A protein surface that mixes charged and greasy side chains poses two problems at once: a binder must cover the hydrophobic groups while leaving each charge either paired or in water. The largely helical site on this target, a DUF2249 domain-containing protein from Rhodopseudomonas, was such a surface.

Target sequence: MLLGMKQQQLVPSIDVRTLPRSSRHPTVFSLFDQLAPGHSLELLSDHDPRPLRYLFDVRRTASFHWDYLQAGSTVWRVRIRKLAGASDSAAAAG

Starting antibody Fv: VH: QVQLVQSGAEVKKPGSSVKVSCKASGYTLTDHTLHWVRQAPGQGLEWMGVIAPSAGVTDYNQRFKGRVTITADESTSTAYMELSSLRSEDTAVYYCARKGFELGTLTYWGQGTLVTVSS VL: DIVMTQTPLSLSVTPGQPASISCRSSRSLVNSEGTTNLHWYLQKPGQSPQLLIYKASNRFIGVPDRFSGSGSGTDFTLKISRVEAEDVGVYYCSQTSQLPFTFGQGTKLEIK

A model of the two together, with the target as the first chain:
Amino acid sequence: MLLGMKQQQLVPSIDVRTLPRSSRHPTVFSLFDQLAPGHSLELLSDHDPRPLRYLFDVRRTASFHWDYLQAGSTVWRVRIRKLAGASDSAAAAG
Amino acid sequence: QVQLVQSGAEVKKPGSSVKVSCKASGYTLTDHTLHWVRQAPGQGLEWMGVIAPSAGVTDYNQRFKGRVTITADESTSTAYMELSSLRSEDTAVYYCARKGFELGTLTYWGQGTLVTVSS
Amino acid sequence: DIVMTQTPLSLSVTPGQPASISCRSSRSLVNSEGTTNLHWYLQKPGQSPQLLIYKASNRFIGVPDRFSGSGSGTDFTLKISRVEAEDVGVYYCSQTSQLPFTFGQGTKLEIK
Repeated sequence: MLLGMKQQQLVPSIDVRTLPRSSRHPTVFSLFDQLAPGHSLELLSDHDPRPLRYLFDVRRTASFHWDYLQAGSTVWRVRIRKLAGASDSAAAAG
Repeated sequence: QVQLVQSGAEVKKPGSSVKVSCKASGYTLTDHTLHWVRQAPGQGLEWMGVIAPSAGVTDYNQRFKGRVTITADESTSTAYMELSSLRSEDTAVYYCARKGFELGTLTYWGQGTLVTVSS
Repeated sequence: DIVMTQTPLSLSVTPGQPASISCRSSRSLVNSEGTTNLHWYLQKPGQSPQLLIYKASNRFIGVPDRFSGSGSGTDFTLKISRVEAEDVGVYYCSQTSQLPFTFGQGTKLEIK
């Protein structure tokens, strides 16, 4: 079911468990930066990705919304939505 | 209870450095970002920088031109702010403050550390 | 940097009377989800700043209900419905929409 009949459900998903540790955070930021405002990515992890949440709070301050979709003992799923911030608003006005 | 306890007052000469400590209790240091804010006598509040201790990632107010360094030591639950090449206009009370993710702002503040820079 | 401008810079109020403090930002503090990254602090004499209002209108725990915040976009107001002696100090608005975080100049509240 990859042929676009459900386009409103095409949210990029990344399973960081399949990535080398050193590329996990850079990959998530790369995907996030490619999002248009209002669009999201989903993150799958085997532990609470709390360190990444606080890294976003420094590197993309106020430009994202963080939703825990699943907070299980073995599976953690998070949706990260890109927001329009003050600098984005100024750029759009300019 | 969340507490941030800072090191004591310092008197420094121009051109030297100061390192202020901020010991966190009542929470795990790596679970929040920690910020530094200063207040010159009779003046308002000026944000200096932030650390995300879990990754050691920092961001600094560019008005300090690389003179500020923020670090954290997880084993002692202590963050540090070092300001180098001190000038008389760096005389201020220096605060550490924890940002709450859900509240989106600085919720808990240390007691402040007076740093006096004079000849 | 986002510039935060407070008015007035100083207020003298008789106990029991209302007070109102305005804060204006040089850029919108409202994001695409309607969240407003504008906050209010009180610094009582000799103390550290303390959070009063976060995200424009939410009282922090333990803050009396005589304090209220309102506004959106670039214009914000802190109101104290009945000023008490313990409300003396300097009030700051602050934005956390982008780094560096910035503060208004402060409004000193005194009792007549």

Numbering is sequential along each chain, and binder residues are marked heavy or light. Each mutant was made from the reference, the best design up to that point. Every structure, and every gain, loss or tie in binding, was computed rather than measured.

## Mutant 1: light 97 and 99

Light p.Ser97Thr/p.Leu99Phe was predicted to be highly detrimental to binding relative to the starting reference. Light Leu99 had rested against target Thr61, while light Ser97 only grazed the site. Both replacements added bulk, but the mutant could not be placed reliably, and neither could be blamed alone.

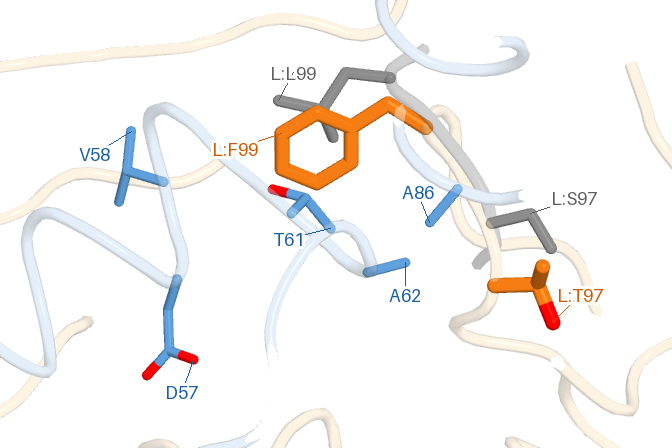
Light p.Ser97Thr/p.Leu99Phe near target Val58, Thr61 and Ala62, with old side chains gray, new ones orange and target residues blue. Dashes in these pictures mark polar contacts in a single prediction; the text counts only contacts that most of the models share.

## Mutant 2: light 98 and 101

When light p.Gln98Tyr/p.Phe101Gly was introduced, modelled binding became much looser. Light Gln98 had been peripheral, whereas light Phe101 lay against target Thr61. No dependable complex emerged; losing the ring to glycine plausibly hurt, though the tyrosine may have contributed.

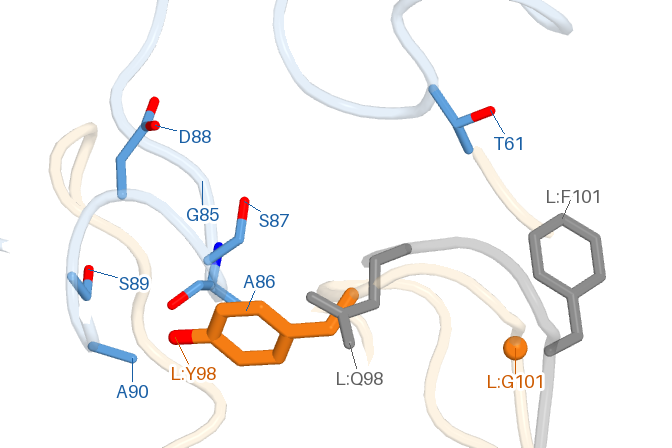
Light p.Gln98Tyr/p.Phe101Gly, overlaid on the reference pose, near target Thr61, Ala86 and Ser87.

## Mutant 3: light 99

Carrying light p.Leu99Ile, the binder was expected to bind worse than the reference. Its placement was uncertain. Isoleucine keeps leucine's size and hydrophobicity but branches nearer the backbone, so shape probably mattered beside target Thr61.

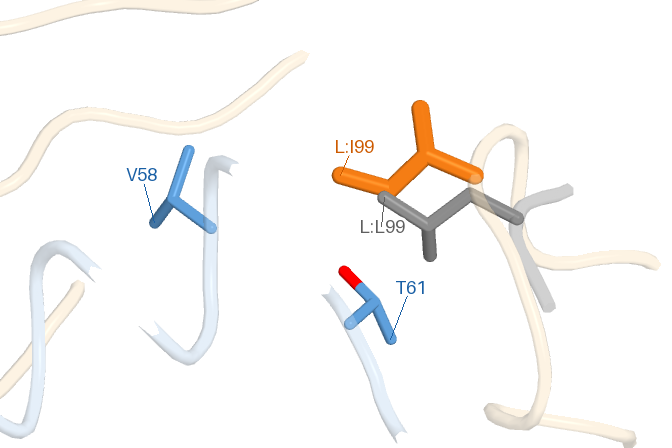
Light p.Leu99Ile beside target Val58 and Thr61.

## Mutant 4: heavy 54

The heavy p.Ser54Tyr mutation left predicted affinity about unchanged and was not kept. Serine had touched target Pro51; tyrosine preserved that contact and also reached target His25. Covering more surface here brought no evident benefit.

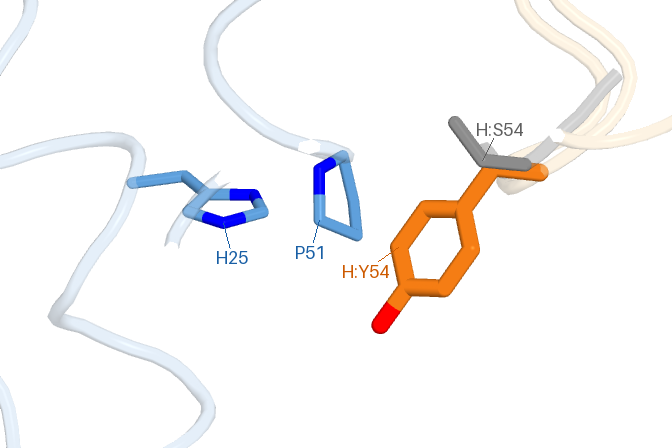
Heavy p.Ser54Tyr with target His25 and Pro51.

## Mutant 5: heavy 57

Per the model, binding moved downward after heavy p.Val57Asp. Valine had nestled against target Leu55 and Arg59. Aspartate might seem a natural partner for arginine, but no trustworthy structure supported that pairing. A charge was probably a poor substitute for hydrocarbon beside the leucine.

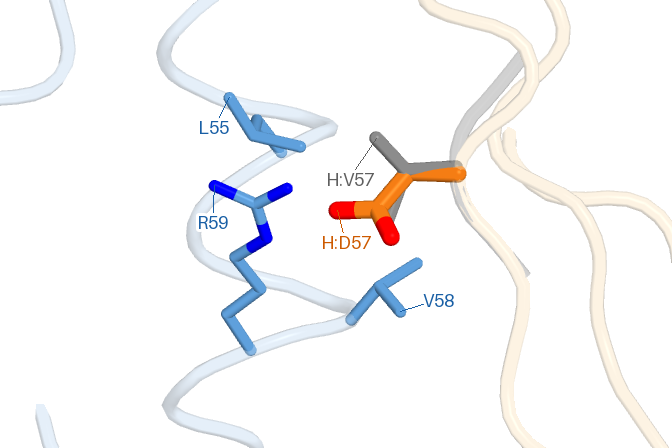
Heavy p.Val57Asp, overlaid on the reference pose, near target Leu55, Val58 and Arg59.

## Mutant 6: heavy 57 and light 32

The heavy p.Val57Ala/light p.Ser32Tyr mutant was predicted to bind far worse. Alanine shortened the side chain that had met target Leu55 and Arg59, while tyrosine enlarged the one at target Ala84. With the geometry unresolved, lost packing and crowding both remained possible.

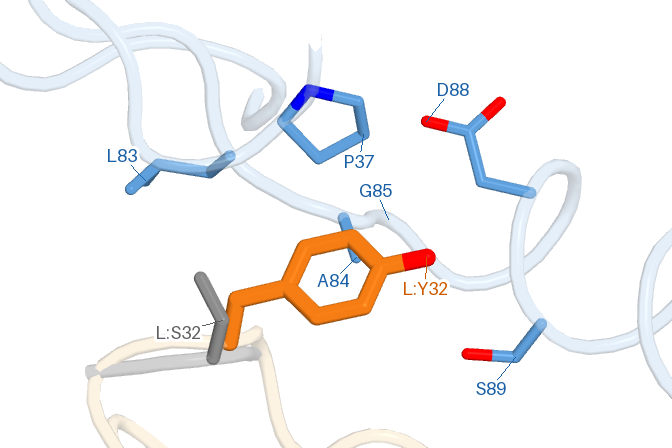
Light p.Ser32Tyr, overlaid on the reference pose, near target Leu83, Ala84 and Gly85.

## Mutant 7: heavy 33 and light 32

Heavy p.Thr33Val/light p.Ser32Asp was computed to be strongly detrimental to binding. Heavy Thr33, which had contacted target Tyr54, lost its hydroxyl, and light position 32 acquired a charge near target Ala84. No reliable arrangement was found, leaving the cause open.

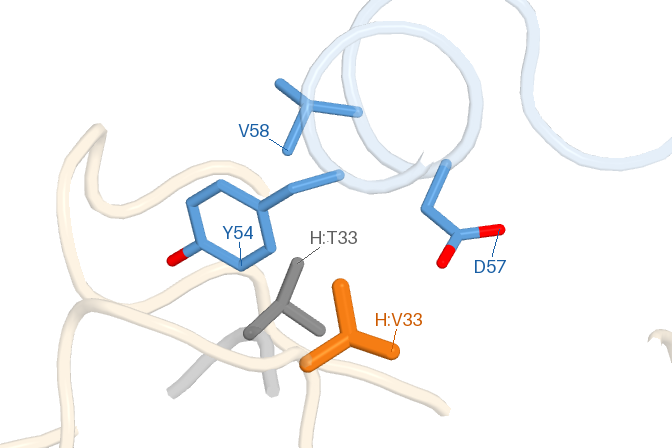
Heavy p.Thr33Val near target Tyr54, Asp57 and Val58.

## Mutant 8: light 33 and 99

Introducing light p.Glu33Ile/p.Leu99Lys gave tighter predicted binding, and this mutant became the reference. Light Glu33 had formed a salt bridge with target Arg81. Isoleucine surrendered it, kept contact with target Leu83 and added His65.

Light Lys99 still leaned on target Thr61, but now hydrogen-bonded to it and to the backbone of target Val58. Lysine can do both because its hydrocarbon stem ends in a hydrogen-bond donor. Elsewhere, heavy Ser54 lost touch with target Pro51. Neither mutation was tested alone, so the credit belonged to the pair.

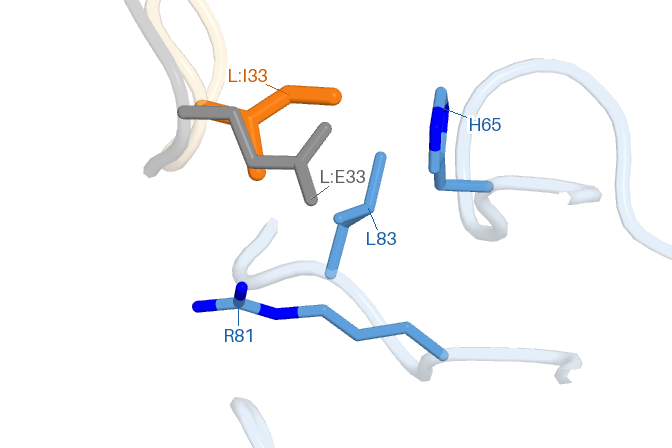
Light p.Glu33Ile with target His65, Arg81 and Leu83.

## Mutant 9: heavy 101 and light 97

Carrying heavy p.Phe101Tyr/light p.Ser97Asp, the binder was modelled as binding worse than the new reference. Heavy Phe101 had sat among target Arg53, Asp57, Phe64 and Trp66. Tyrosine gained a hydrogen bond to the Trp66 backbone but lost the Asp57 contact. Light Asp97 stayed marginal, and light Ser32 gained a backbone hydrogen bond with target Ala84. Stripping water from either new polar group may have cost more than these bonds repaid.

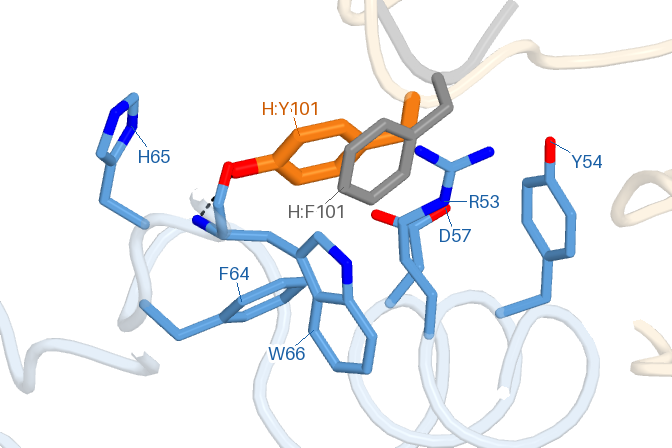
Heavy p.Phe101Tyr among target Arg53, Asp57, Phe64 and Trp66.

## Mutant 10: light 37

The light p.Asn37Tyr mutation compromised predicted affinity. Asparagine had merely brushed target Ala62; tyrosine settled against it, and heavy His32 gained contact with target Tyr54. These additions did not explain the decline.

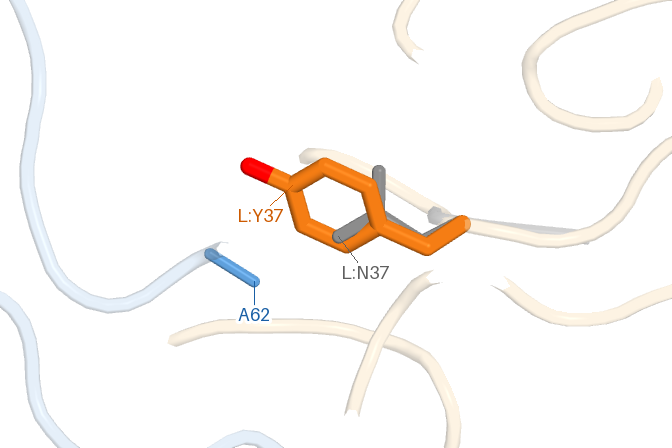
Light p.Asn37Tyr beside target Ala62.

## Mutant 11: heavy 32 and light 27

Per the model, binding fell after heavy p.His32Phe/light p.Arg27Ile. Phenylalanine engaged target Arg50 and Tyr54, where histidine had only skimmed Tyr54, and isoleucine lost arginine's faint contacts. The binder also shifted, making new contacts with target Arg53 and Tyr54. However, heavy Phe101 left target Asp57 and Phe64, and heavy Asp31 lost its backbone hydrogen bond to target Tyr54, perhaps outweighing the gains.

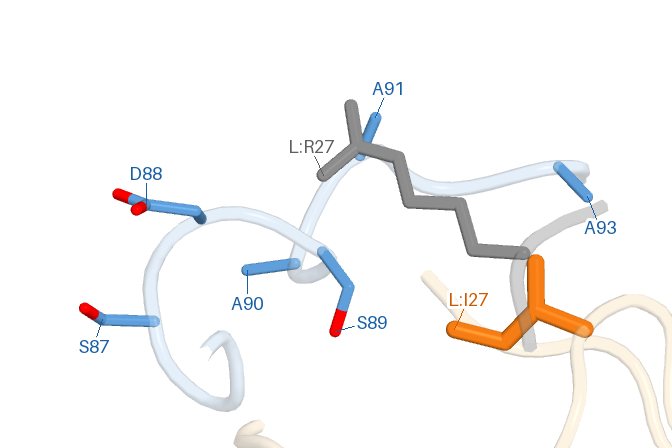
Light p.Arg27Ile near target Ser87 and Ala90.

## Mutant 12: light 31

The light p.Asn31Tyr mutant was expected to bind far worse. Asparagine had lain at the fringe of target Leu83 and Ala84. There may have been no room for a ring, although the complex was too uncertain to show this.

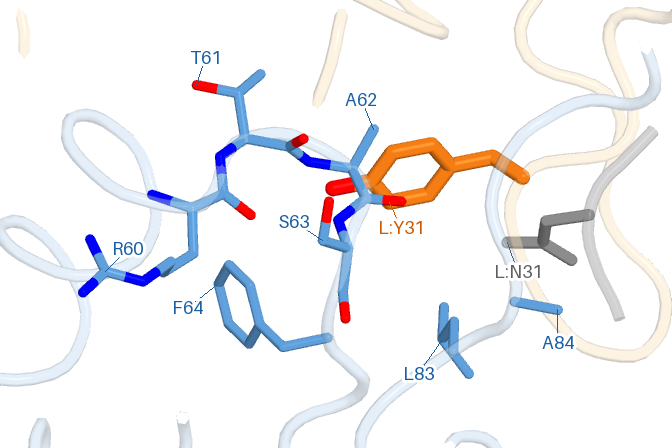
Light p.Asn31Tyr, overlaid on the reference pose, near target Leu83 and Ala84.

## Mutant 13: heavy 100

Heavy p.Gly100Asp was predicted to benefit binding and was carried into the reference. Neither residue touched the target consistently, so direct contacts offered no explanation. Replacing flexible glycine may have steadied the loop bearing heavy Phe101, or the negative charge may have suited this arginine-rich site.

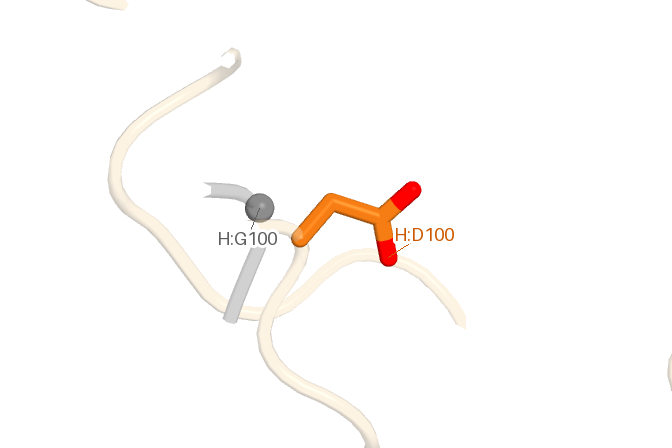
Heavy p.Gly100Asp, with no target residue close enough to be drawn.

## Mutant 14: heavy 101

With heavy p.Phe101Leu introduced, computed binding loosened. Leucine retained target Arg53 and Asp57 and picked up Tyr54, but no longer reached Phe64 or Trp66, suggesting that those aromatic contacts mattered. Heavy Asp31 also lost its salt bridge with target Arg50.

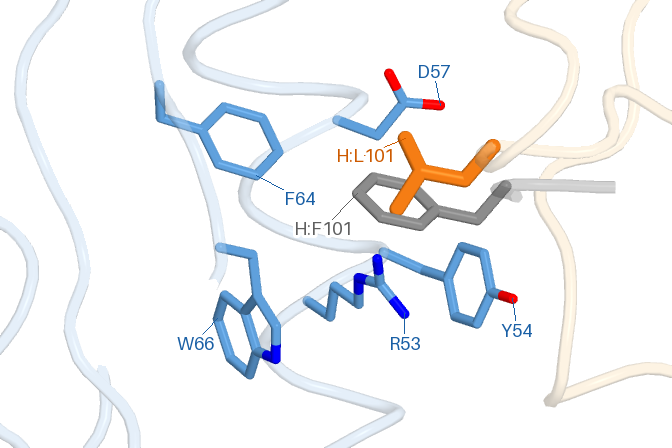
Heavy p.Phe101Leu among target Arg53, Tyr54, Asp57, Phe64 and Trp66.

## Mutant 15: heavy 31

Carrying heavy p.Asp31Asn, the binder was predicted to bind much like the reference, which stayed in place. The salt bridge with target Arg50 disappeared, while the backbone hydrogen bond to target Tyr54 survived. The charge pair therefore seemed dispensable, as often happens where water competes.

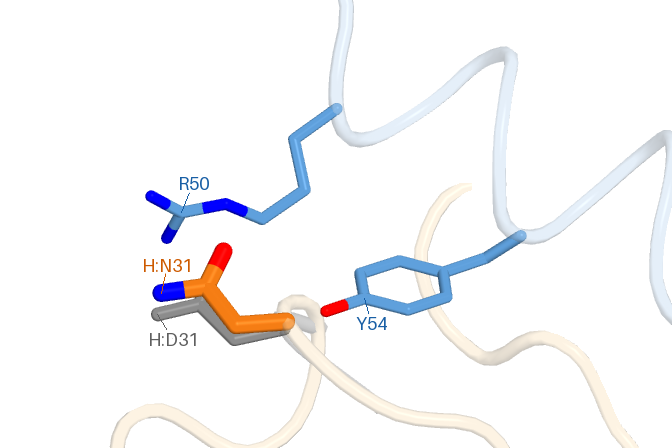
Heavy p.Asp31Asn with target Arg50 and Tyr54.

## Mutant 16: heavy 101 and light 101

The heavy p.Phe101Ser/light p.Phe101Thr mutations severely compromised modelled affinity. Heavy Ser101 kept only target Arg53, and light Thr101 lost hold of target Thr61. Small polar groups probably left gaps where the rings had been, and added contact between heavy Lys99 and target Asp57 did not compensate.

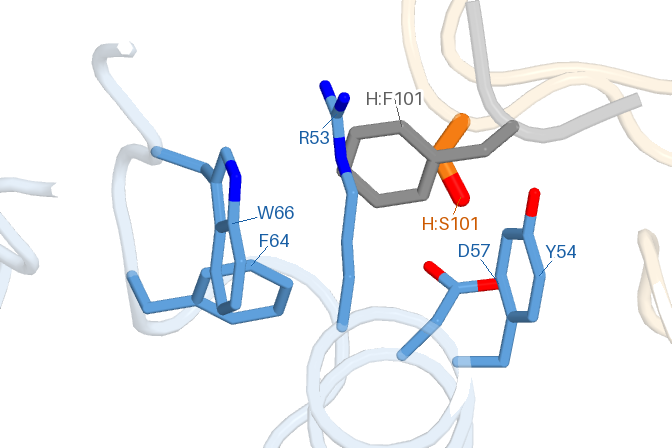
Heavy p.Phe101Ser near target Arg53, Asp57, Phe64 and Trp66.

## What the predictions favored

The best design combined light p.Glu33Ile/p.Leu99Lys with heavy p.Gly100Asp. It was predicted to bind far better than the start, with moderate confidence in its interface.

Final sequence: VH: QVQLVQSGAEVKKPGSSVKVSCKASGYTLTDHTLHWVRQAPGQGLEWMGVIAPSAGVTDYNQRFKGRVTITADESTSTAYMELSSLRSEDTAVYYCARKDFELGTLTYWGQGTLVTVSS VL: DIVMTQTPLSLSVTPGQPASISCRSSRSLVNSIGTTNLHWYLQKPGQSPQLLIYKASNRFIGVPDRFSGSGSGTDFTLKISRVEAEDVGVYYCSQTSQKPFTFGQGTKLEIK

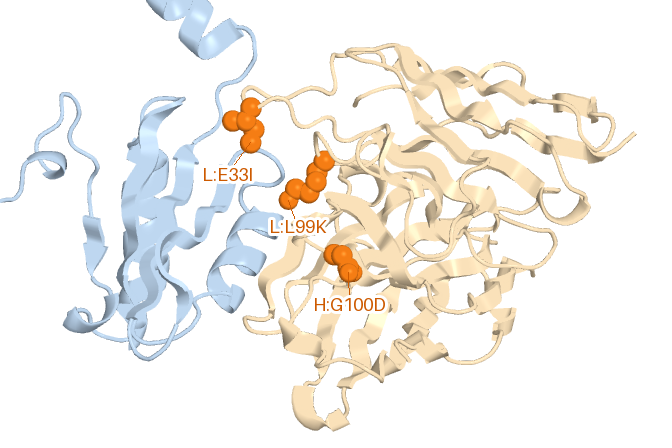
The whole final complex, with the target pale blue, the binder pale orange and the mutated side chains as orange spheres.

On the heavy chain, the predictions favored Phe101 against target Arg53, Asp57, Phe64 and Trp66, and hydrophobic Val57 against target Leu55 and Arg59. Heavy Asp100 was preferred to glycine despite lacking steady contact. Heavy Val50 covered target Val58, and heavy Lys99 and Glu102 formed salt bridges with target Asp57 and Arg53, respectively, though these positions were never varied.

On the light chain, they favored hydrophobic Ile33 at target His65 and Leu83 together with hydrogen-bonding Lys99 at target Val58 and Thr61. Light Phe101 remained beside Thr61, and small, polar light Asn31 and Ser32 met target Leu83 and Ala84.

The predictions argued against shrinking heavy Phe101, putting an acid at heavy 57, isoleucine at light 99, or tyrosine at light 31 or 37. Overall, they appeared to favor side chains that fitted the existing surface over those that merely added contacts.